# An antibody Fv against the PTS system fructose-specific IIB component

The binder covered two helices of the PTS system fructose-specific IIB component from Bacillota, along with the loop leaving the first of them and the nearby N-terminus. All structures and effects on binding were computed, and none was tested by experiment.

Target sequence: MKILAVTSCPAGVAHTFMAAEAIEKAAKNAGVAIKVETQGALGIENRIGPDDIKGAAAVVLTNDIPIRERERFNSLKIFNVSSTAMIKSAPKIIEAIEEKI

Starting design: VH: EVQLVQSGAEVKKPGASVKVSCKASGFTISDFQIHWVRQRPGQGLEWIGWIMPADDETMFDPKFQGKARITVDASISTAYLELSRLRSDDTAVYYCSRGALEYWGQGTLVTVSS VL: AVVMTQTPLSLPVTLGQPASISCKSSQSLVDSNGIAYLNWFQQRPGQSPKRLIYLASNRASGVPDRFSGSGSGTDFTLKISRVEAEDLGVYYCWQNKDSVRTFGQGTKLEIK

Folding the sequences together gives this model.
Amino acid sequence: MKILAVTSCPAGVAHTFMAAEAIEKAAKNAGVAIKVETQGALGIENRIGPDDIKGAAAVVLTNDIPIRERERFNSLKIFNVSSTAMIKSAPKIIEAIEEKI
Amino acid sequence: EVQLVQSGAEVKKPGASVKVSCKASGFTISDFQIHWVRQRPGQGLEWIGWIMPADDETMFDPKFQGKARITVDASISTAYLELSRLRSDDTAVYYCSRGALEYWGQGTLVTVSS
Amino acid sequence: AVVMTQTPLSLPVTLGQPASISCKSSQSLVDSNGIAYLNWFQQRPGQSPKRLIYLASNRASGVPDRFSGSGSGTDFTLKISRVEAEDLGVYYCWQNKDSVRTFGQGTKLEIK
């Protein structure tokens, strides 16, 4: 069951990548496939496309600031978390998503 | 419902190879690591390795490196464990599991005897 | 590789009494935020293993609340508050912090 994530953080580029790294590592430890898009000062990286959305069960969005192009995810279960929560609690977030899908 | 259904028991001679299958249903096999675990008679669980089918990355316990191969055919939702150059101490029940081992197959007994 | 050491290896119990099983790892199982990648499994006689506890202290779905996990770092404990007949079997700790996963040796819970 594929999980998607989008990270964007007003605290700067480092926080955006720390959140992405944290949830990627948590998914790997849980044995779950994930794709993480970052939206920072340099724009969108590792962009989630229509094929990714079609195969996905859920998406996790940071909610510190609005993410760009959020309407892409209207067909998915959406989990909103702060970037701090994603950094600190990624393993629990992954397990919680698995329980609900 | 999530299920992992394994192939039937095997009897092999020393030096032979065996390939055990694990058919997944109720989920897309490419979305999870598939793990293999061994249990020799009267012994504990031994983790063999995993495959992430999305990118074909594998990882093995060092004692199974070169002995075990793990593959997936996603078109039939099936993972495989292949063991080569079998010895009598490879006699065991072999389990498949997924993710963080939250679902398990029923196990496959492989018996190696002359 | 991360070595997982369980004590005791055999635990005779009286039904209705508490039980406690220790698992020690050769390396820390916590991430930089203190979340531990330690799991507990139960294997009843003749059955496949079943996950009881994940992330050191969280019960898997359907697991009775008499089971609890605790610990951090390298030291972890599984407790059963009151042992029932259906709890007899072998219990394993398992770490998924390292890419090479490892089990403990197992602890057999049996009637005195």

Numbering is sequential along each chain and follows no antibody scheme. Binder residues are marked heavy or light, and numbered residues without a chain belong to the target.

## The N-terminus and the helix ending near Asn29

Step 1 made heavy D31F/G99M. Heavy Asp31 had hydrogen-bonded to the backbone of Met1, Lys2 and Ala33, while heavy Gly99 grazed Ala30 and Gly31. Under these edits, predicted affinity moved sharply downward. The variant could not be placed reliably, so crowding at the former glycine was only a possible cause.

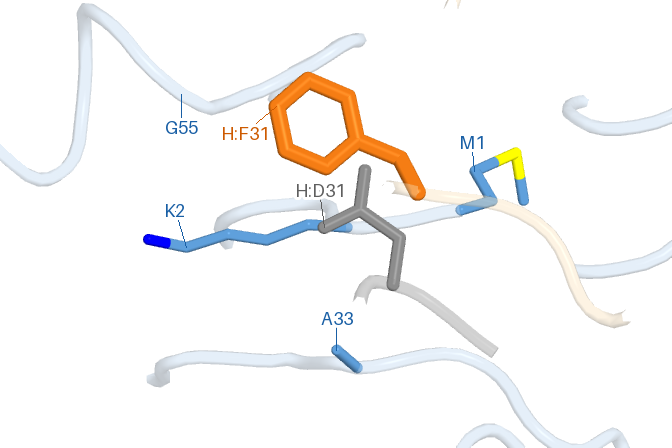
Heavy D31F beside Met1, Lys2 and Ala33, with the old side chain gray, the new one orange and target residues blue. In every panel, a dashed line is a polar contact in that particular model; a bond that most other predictions lack is treated as absent in the text.

Step 2 made light Y54H/R101Y. Light Tyr54 had rested on Glu95 and hydrogen-bonded to Glu99, and light Arg101 had bonded to the backbone of Lys28 and Asn29. The prediction for this pair: strongly affinity-reducing. The histidine kept only Glu95, and the new tyrosine lost the backbone bonds. Arginine probably suited the carbonyls exposed at this helix end.

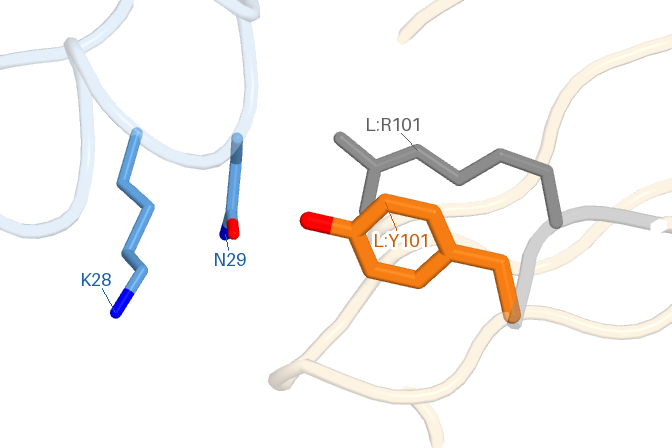
Light R101Y beside Lys28 and Asn29.

Step 3 combined heavy E57Q with light I35V/Y37F. Heavy Glu57 had formed a salt bridge with Lys28, light Ile35 had covered Ser89, Pro91 and Lys92, and light Tyr37 had hydrogen-bonded to Asn29. By the model's reckoning, the variant was a weaker binder than the running best. The bridge and hydrogen bond disappeared, and valine reached only Pro91, so several losses may have added up.

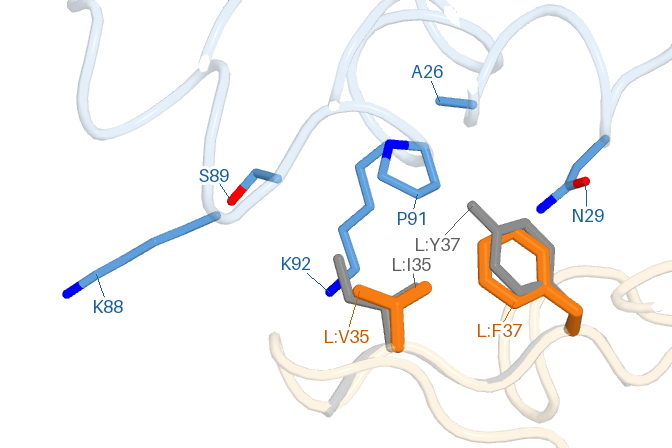
Light I35V/Y37F among Asn29, Ser89, Pro91 and Lys92.

Step 4 made heavy E57M and light Y37W/K97M, replacing the same partners of Lys28 and Asn29, plus a lysine that skimmed Asn29. With these edits, the binder was predicted to hold the target far less firmly. No dependable complex emerged; the lost charge or tryptophan's bulk may have contributed.

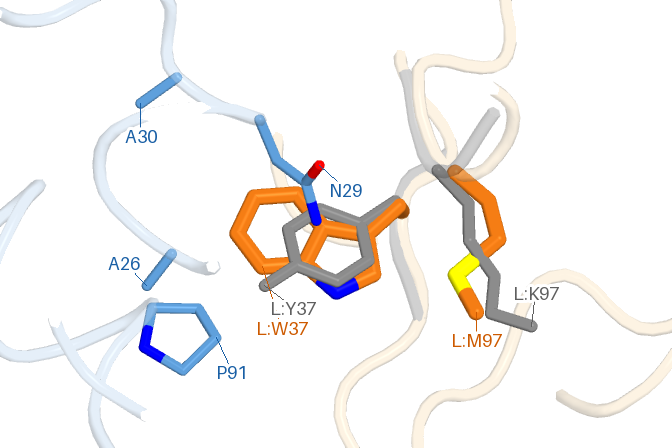
Light Y37W/K97M laid onto the earlier design's pose, near Asn29 and Pro91.

## The rims at Met1 and Lys88, and the surface between

Step 5 made heavy T28F/G99Q and light N33W. Heavy Thr28 had brushed Met1, and heavy Gly99 had brushed Ala30 and Gly31. Light Asn33 had bonded to the Ile87 backbone and leaned on Lys88. Computed affinity fell steeply. The binding arrangement was uncertain, perhaps because every replacement demanded more room.

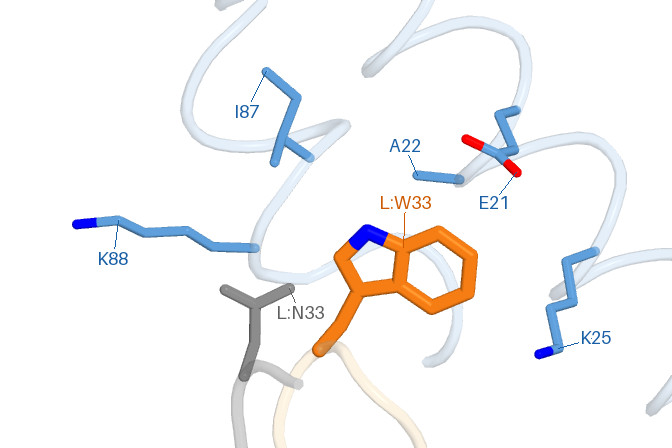
Light N33W near Lys25, Ile87 and Lys88.

Step 6 made heavy T28R/D31L and light N33E, where the old residues had met the N-terminus and Ala33, and Ile87 and Lys88, respectively. The modelled effect was affinity-reducing. The new side chains lay against much the same neighbours without hydrogen-bonding to them. Heavy Gln33, Trp50 and Glu57 also lost their contacts with Lys28, suggesting a cost beyond the edited sites.

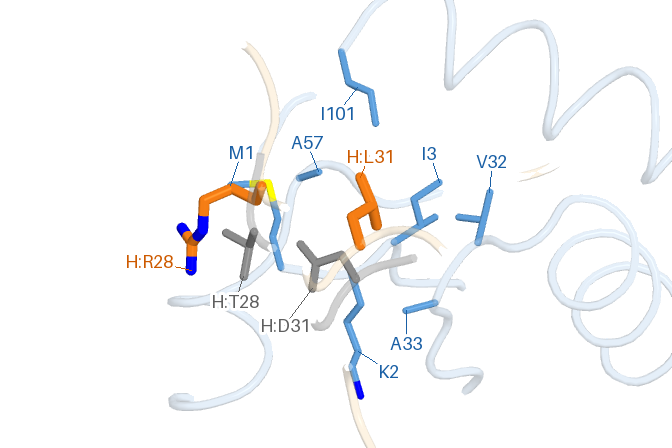
Heavy T28R/D31L around Met1, Lys2 and Ala33.

Step 7 made light D31Y/Y37I/R101I. Light Asp31 had scarcely reached Pro91, whereas light Tyr37 and Arg101 both bonded to Asn29. The model rated the variant a much weaker binder than the running best. It had no trustworthy placement, plausibly because polar partners of the helix end had become hydrophobic.

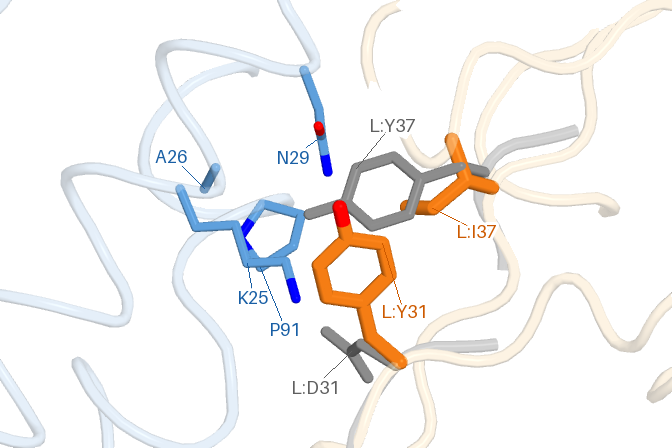
Light D31Y/Y37I laid onto the earlier design's pose, near Lys25, Asn29 and Pro91.

Step 8 paired heavy F32Y with light I35Y. Heavy Phe32 had rested against Met1 and Val32, and light Ile35 against Ser89, Pro91 and Lys92. With these edits, the binder was expected to hold the target more firmly, and both were carried forward. Heavy Tyr32 kept Val32 and hydrogen-bonded to Glu98, light Tyr35 covered the same patch as before, and light Asn58 gained a bond to Lys92. Adding polar contacts while retaining packing probably helped.

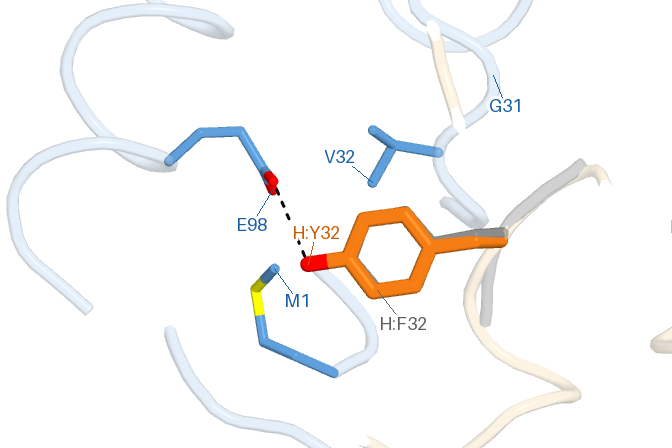
Heavy F32Y beside Met1, Val32 and Glu98.

## Lys28 and the acidic face of the last helix

Step 9 made heavy E102S and light N58S/S99D. Heavy Glu102 had sat near the like-charged Glu98, light Asn58 had bonded to Lys92, and light Ser99 had grazed Lys28. Predicted affinity moved upward, and this became the running best. Light Ser58 kept the bond, light Asp99 formed a salt bridge with Lys28, and heavy Ser102 made no lasting contact. Better charge matching was the likely reason, though no edit was isolated.

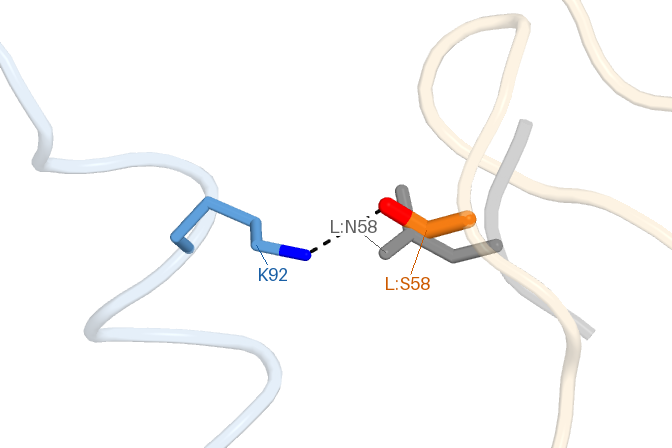
Light N58S beside Lys92.

Step 10 paired heavy D31N with light N96L. The old residues had bonded to the target backbone, heavy Asp31 at Lys2 and Ala33, and light Asn96 at Asn29. The prediction for this pair: strongly affinity-reducing. Heavy Asn31 kept the Ala33 bond but lost that to Lys2, leucine hardly reached Asn29, and heavy-chain contacts with Lys28 fell away. Leucine's nonpolar side chain probably suited the helix end poorly.

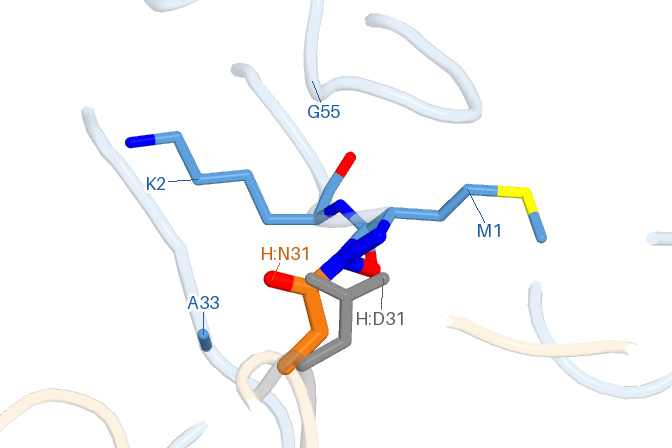
Heavy D31N beside Met1, Lys2 and Ala33.

Step 11 made light Y37F/Y54K. Light Tyr37 had bonded to Asn29 and touched Pro91, and light Tyr54 had rested on Glu95. By the model's reckoning, the variant bound about as well as the running best, which stayed. Phenylalanine kept the packing without the bond. Lysine formed salt bridges with Glu95 and Glu99, and light Asp99 gained one with Lys25, but light Arg51 lost Glu95 and heavy Tyr32 lost Glu98. Gains and losses may have cancelled.

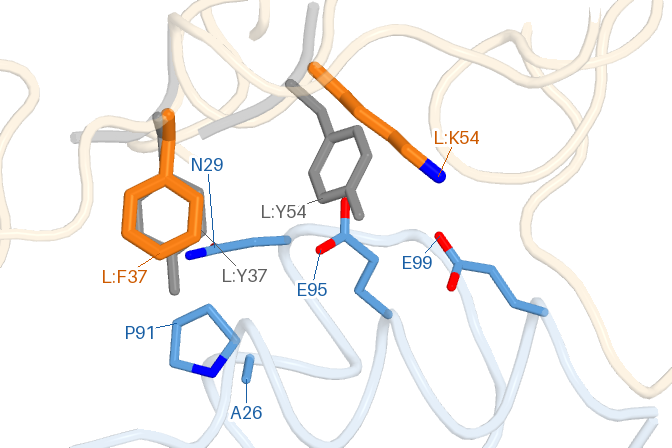
Light Y37F/Y54K with Asn29, Pro91, Glu95 and Glu99.

Step 12 made heavy D31S and light Y54S, replacing an aspartate bonded to Lys2 and Ala33 and a tyrosine lying on Glu95. The modelled binder held the target about as firmly, and the edits were not kept. Heavy Ser31 retained the main-chain bond to Ala33, and light Ser54 hydrogen-bonded to Glu95. Neither original side chain appeared essential.

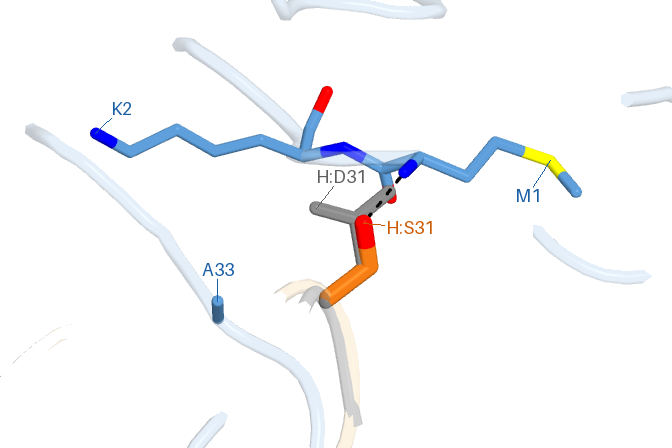
Heavy D31S beside Met1, Lys2 and Ala33.

Step 13 made heavy G99S and light R101G. The glycine had skimmed Ala30 and Gly31, and the arginine had bonded to the Lys28 and Asn29 backbone. Under these edits, predicted affinity dropped a long way. No reliable complex was obtained, so crowding and lost backbone bonds both remained possible causes.

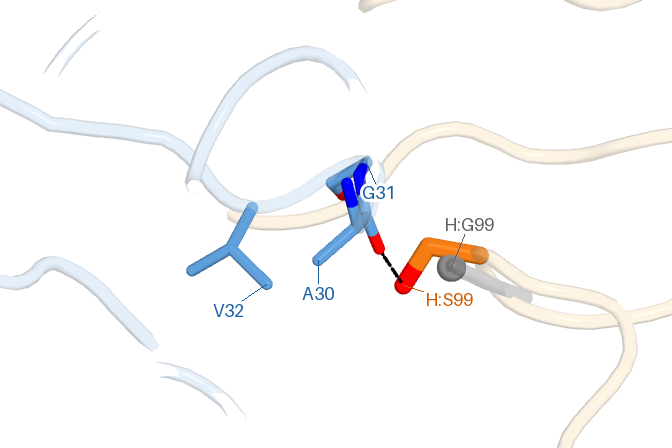
Heavy G99S beside Ala30, Gly31 and Val32.

Step 14 made light Y54S/D99E, changing the tyrosine on Glu95 and the aspartate bridged to Lys28. The computed effect was roughly affinity-neutral, and the running best stayed. Serine bonded to Glu95 and glutamate preserved the bridge, suggesting that charge mattered more than length there. As in steps 11 and 12, light Arg51 lost Glu95 and heavy Tyr32 lost Glu98.

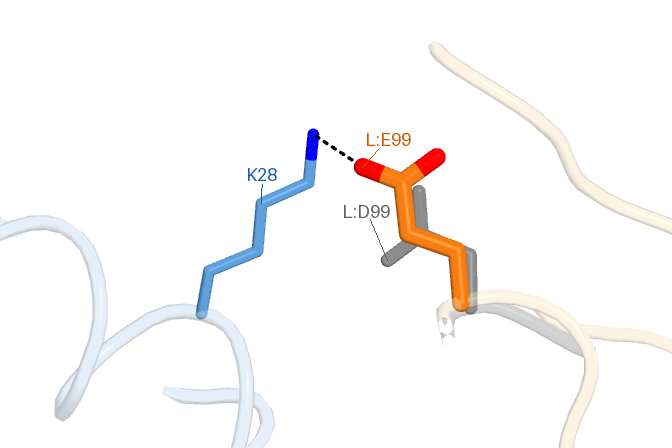
Light D99E beside Lys28.

## The turn at Ala30 and its surroundings

Step 15 made heavy G99R and light Y37P/S58P. Heavy Gly99 had grazed Ala30 and Gly31, while light Tyr37 and Ser58 had bonded to Asn29 and Lys92, respectively. The model judged the variant far weaker than the running best. Its position on the target was unresolved; arginine may have crowded the turn, and the prolines may have distorted the binder.

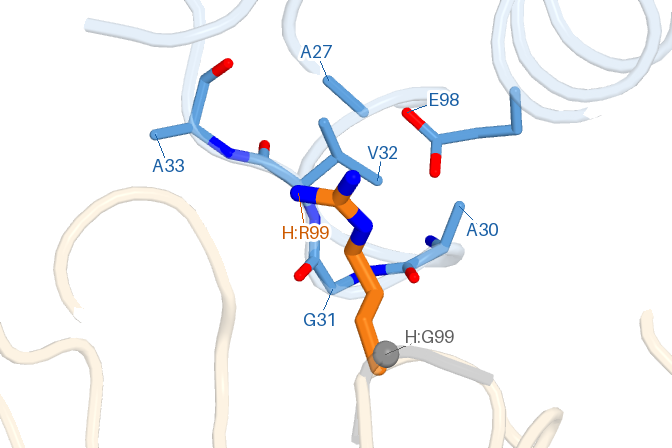
Heavy G99R laid onto the earlier design's pose, near Ala30, Gly31, Val32 and Glu98.

Step 16 made heavy M52L/A100P. Heavy Met52 had lain against Val32 and Ala33, and heavy Ala100 had shared a main-chain hydrogen bond with Ala30. With these edits, the binder was predicted to hold the target less firmly. Leucine made no persistent contact. Proline touched Ala30, Glu95 and Glu98 but, having no amide hydrogen, lost the bond. The extra packing apparently did not repay these losses.

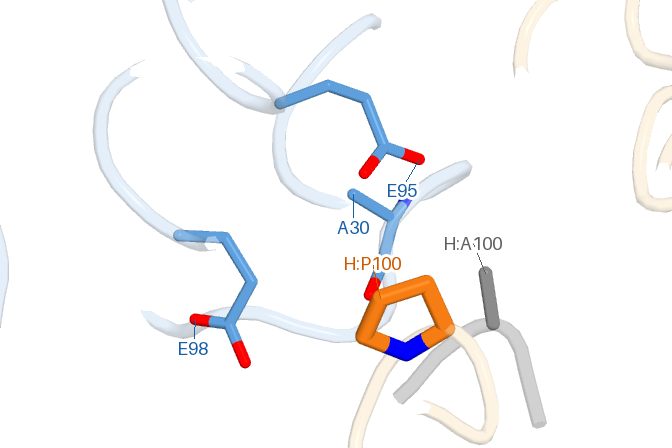
Heavy A100P beside Ala30, Glu95 and Glu98.

Step 17 paired heavy P53L with light V30E, neither old residue having touched the target consistently. Predicted affinity moved upward, and both edits were carried forward. The new residues also lacked steady contacts, although light Tyr35 gained a hydrogen bond to Ser89. That bond had appeared in weaker variants too, so the contacts did not explain the gain.

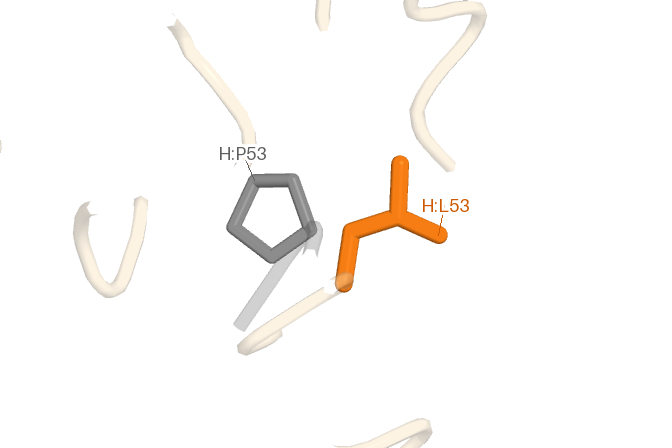
Heavy P53L, with no target residue close enough to be drawn.

Step 18 made heavy E57Q and light N96S, replacing a salt-bridge partner of Lys28 and a hydrogen-bond partner of the Asn29 backbone. The prediction for this pair: affinity-reducing. Glutamine only brushed Lys28. Light Ser96 and Lys97 bonded to Asn29 through their backbones, while light Tyr37 lost its bond. As in step 3, the missing salt bridge was a plausible cost.

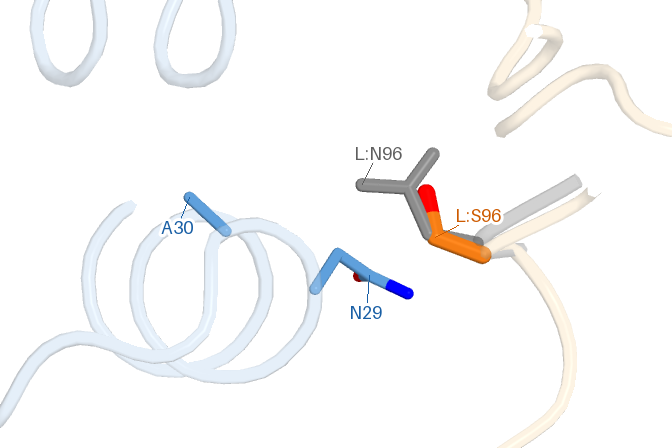
Light N96S beside Asn29 and Ala30.

## The whole interface

The overall best came from step 17 and carried heavy F32Y/P53L/E102S and light V30E/I35Y/N58S/S99D. It was predicted to bind far better than the starting design, with a confidently modelled interface.

Final design: VH: EVQLVQSGAEVKKPGASVKVSCKASGFTISDYQIHWVRQRPGQGLEWIGWIMLADDETMFDPKFQGKARITVDASISTAYLELSRLRSDDTAVYYCSRGALSYWGQGTLVTVSS VL: AVVMTQTPLSLPVTLGQPASISCKSSQSLEDSNGYAYLNWFQQRPGQSPKRLIYLASSRASGVPDRFSGSGSGTDFTLKISRVEAEDLGVYYCWQNKDDVRTFGQGTKLEIK

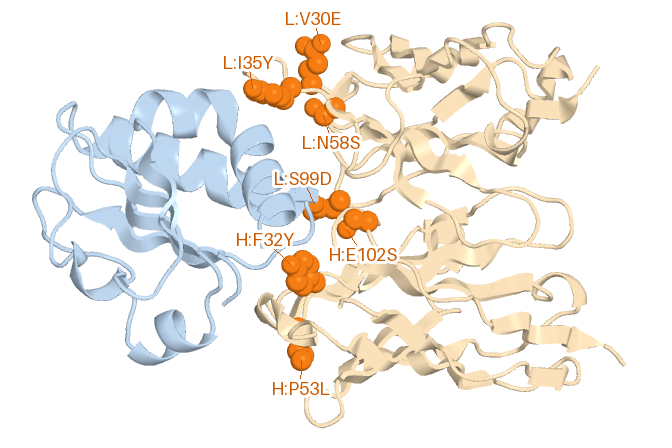
The final complex, with the target pale blue, the binder pale orange and side chains that differ from the start as orange spheres.

The predictions favored hydrogen-bond donors for the backbone of Lys28 and Asn29, supplied by heavy Gln33 and light Asn96 and Arg101, together with main-chain pairing through heavy positions 31, 33 and 100. They favored acids at heavy 57 and light 99 around Lys28, and a neutral residue at heavy 102 near Glu98. Tyrosines suited heavy 32 and light 35, and tyrosine or phenylalanine suited light 37. Light 54 tolerated lysine or serine, and heavy 31 tolerated serine.

The predictions went against every variant that enlarged heavy Gly99, replaced light Asn96 or Arg101, neutralized heavy Glu57 or put proline at heavy 100. Because edits always came in groups, each of these preferences remained an inference.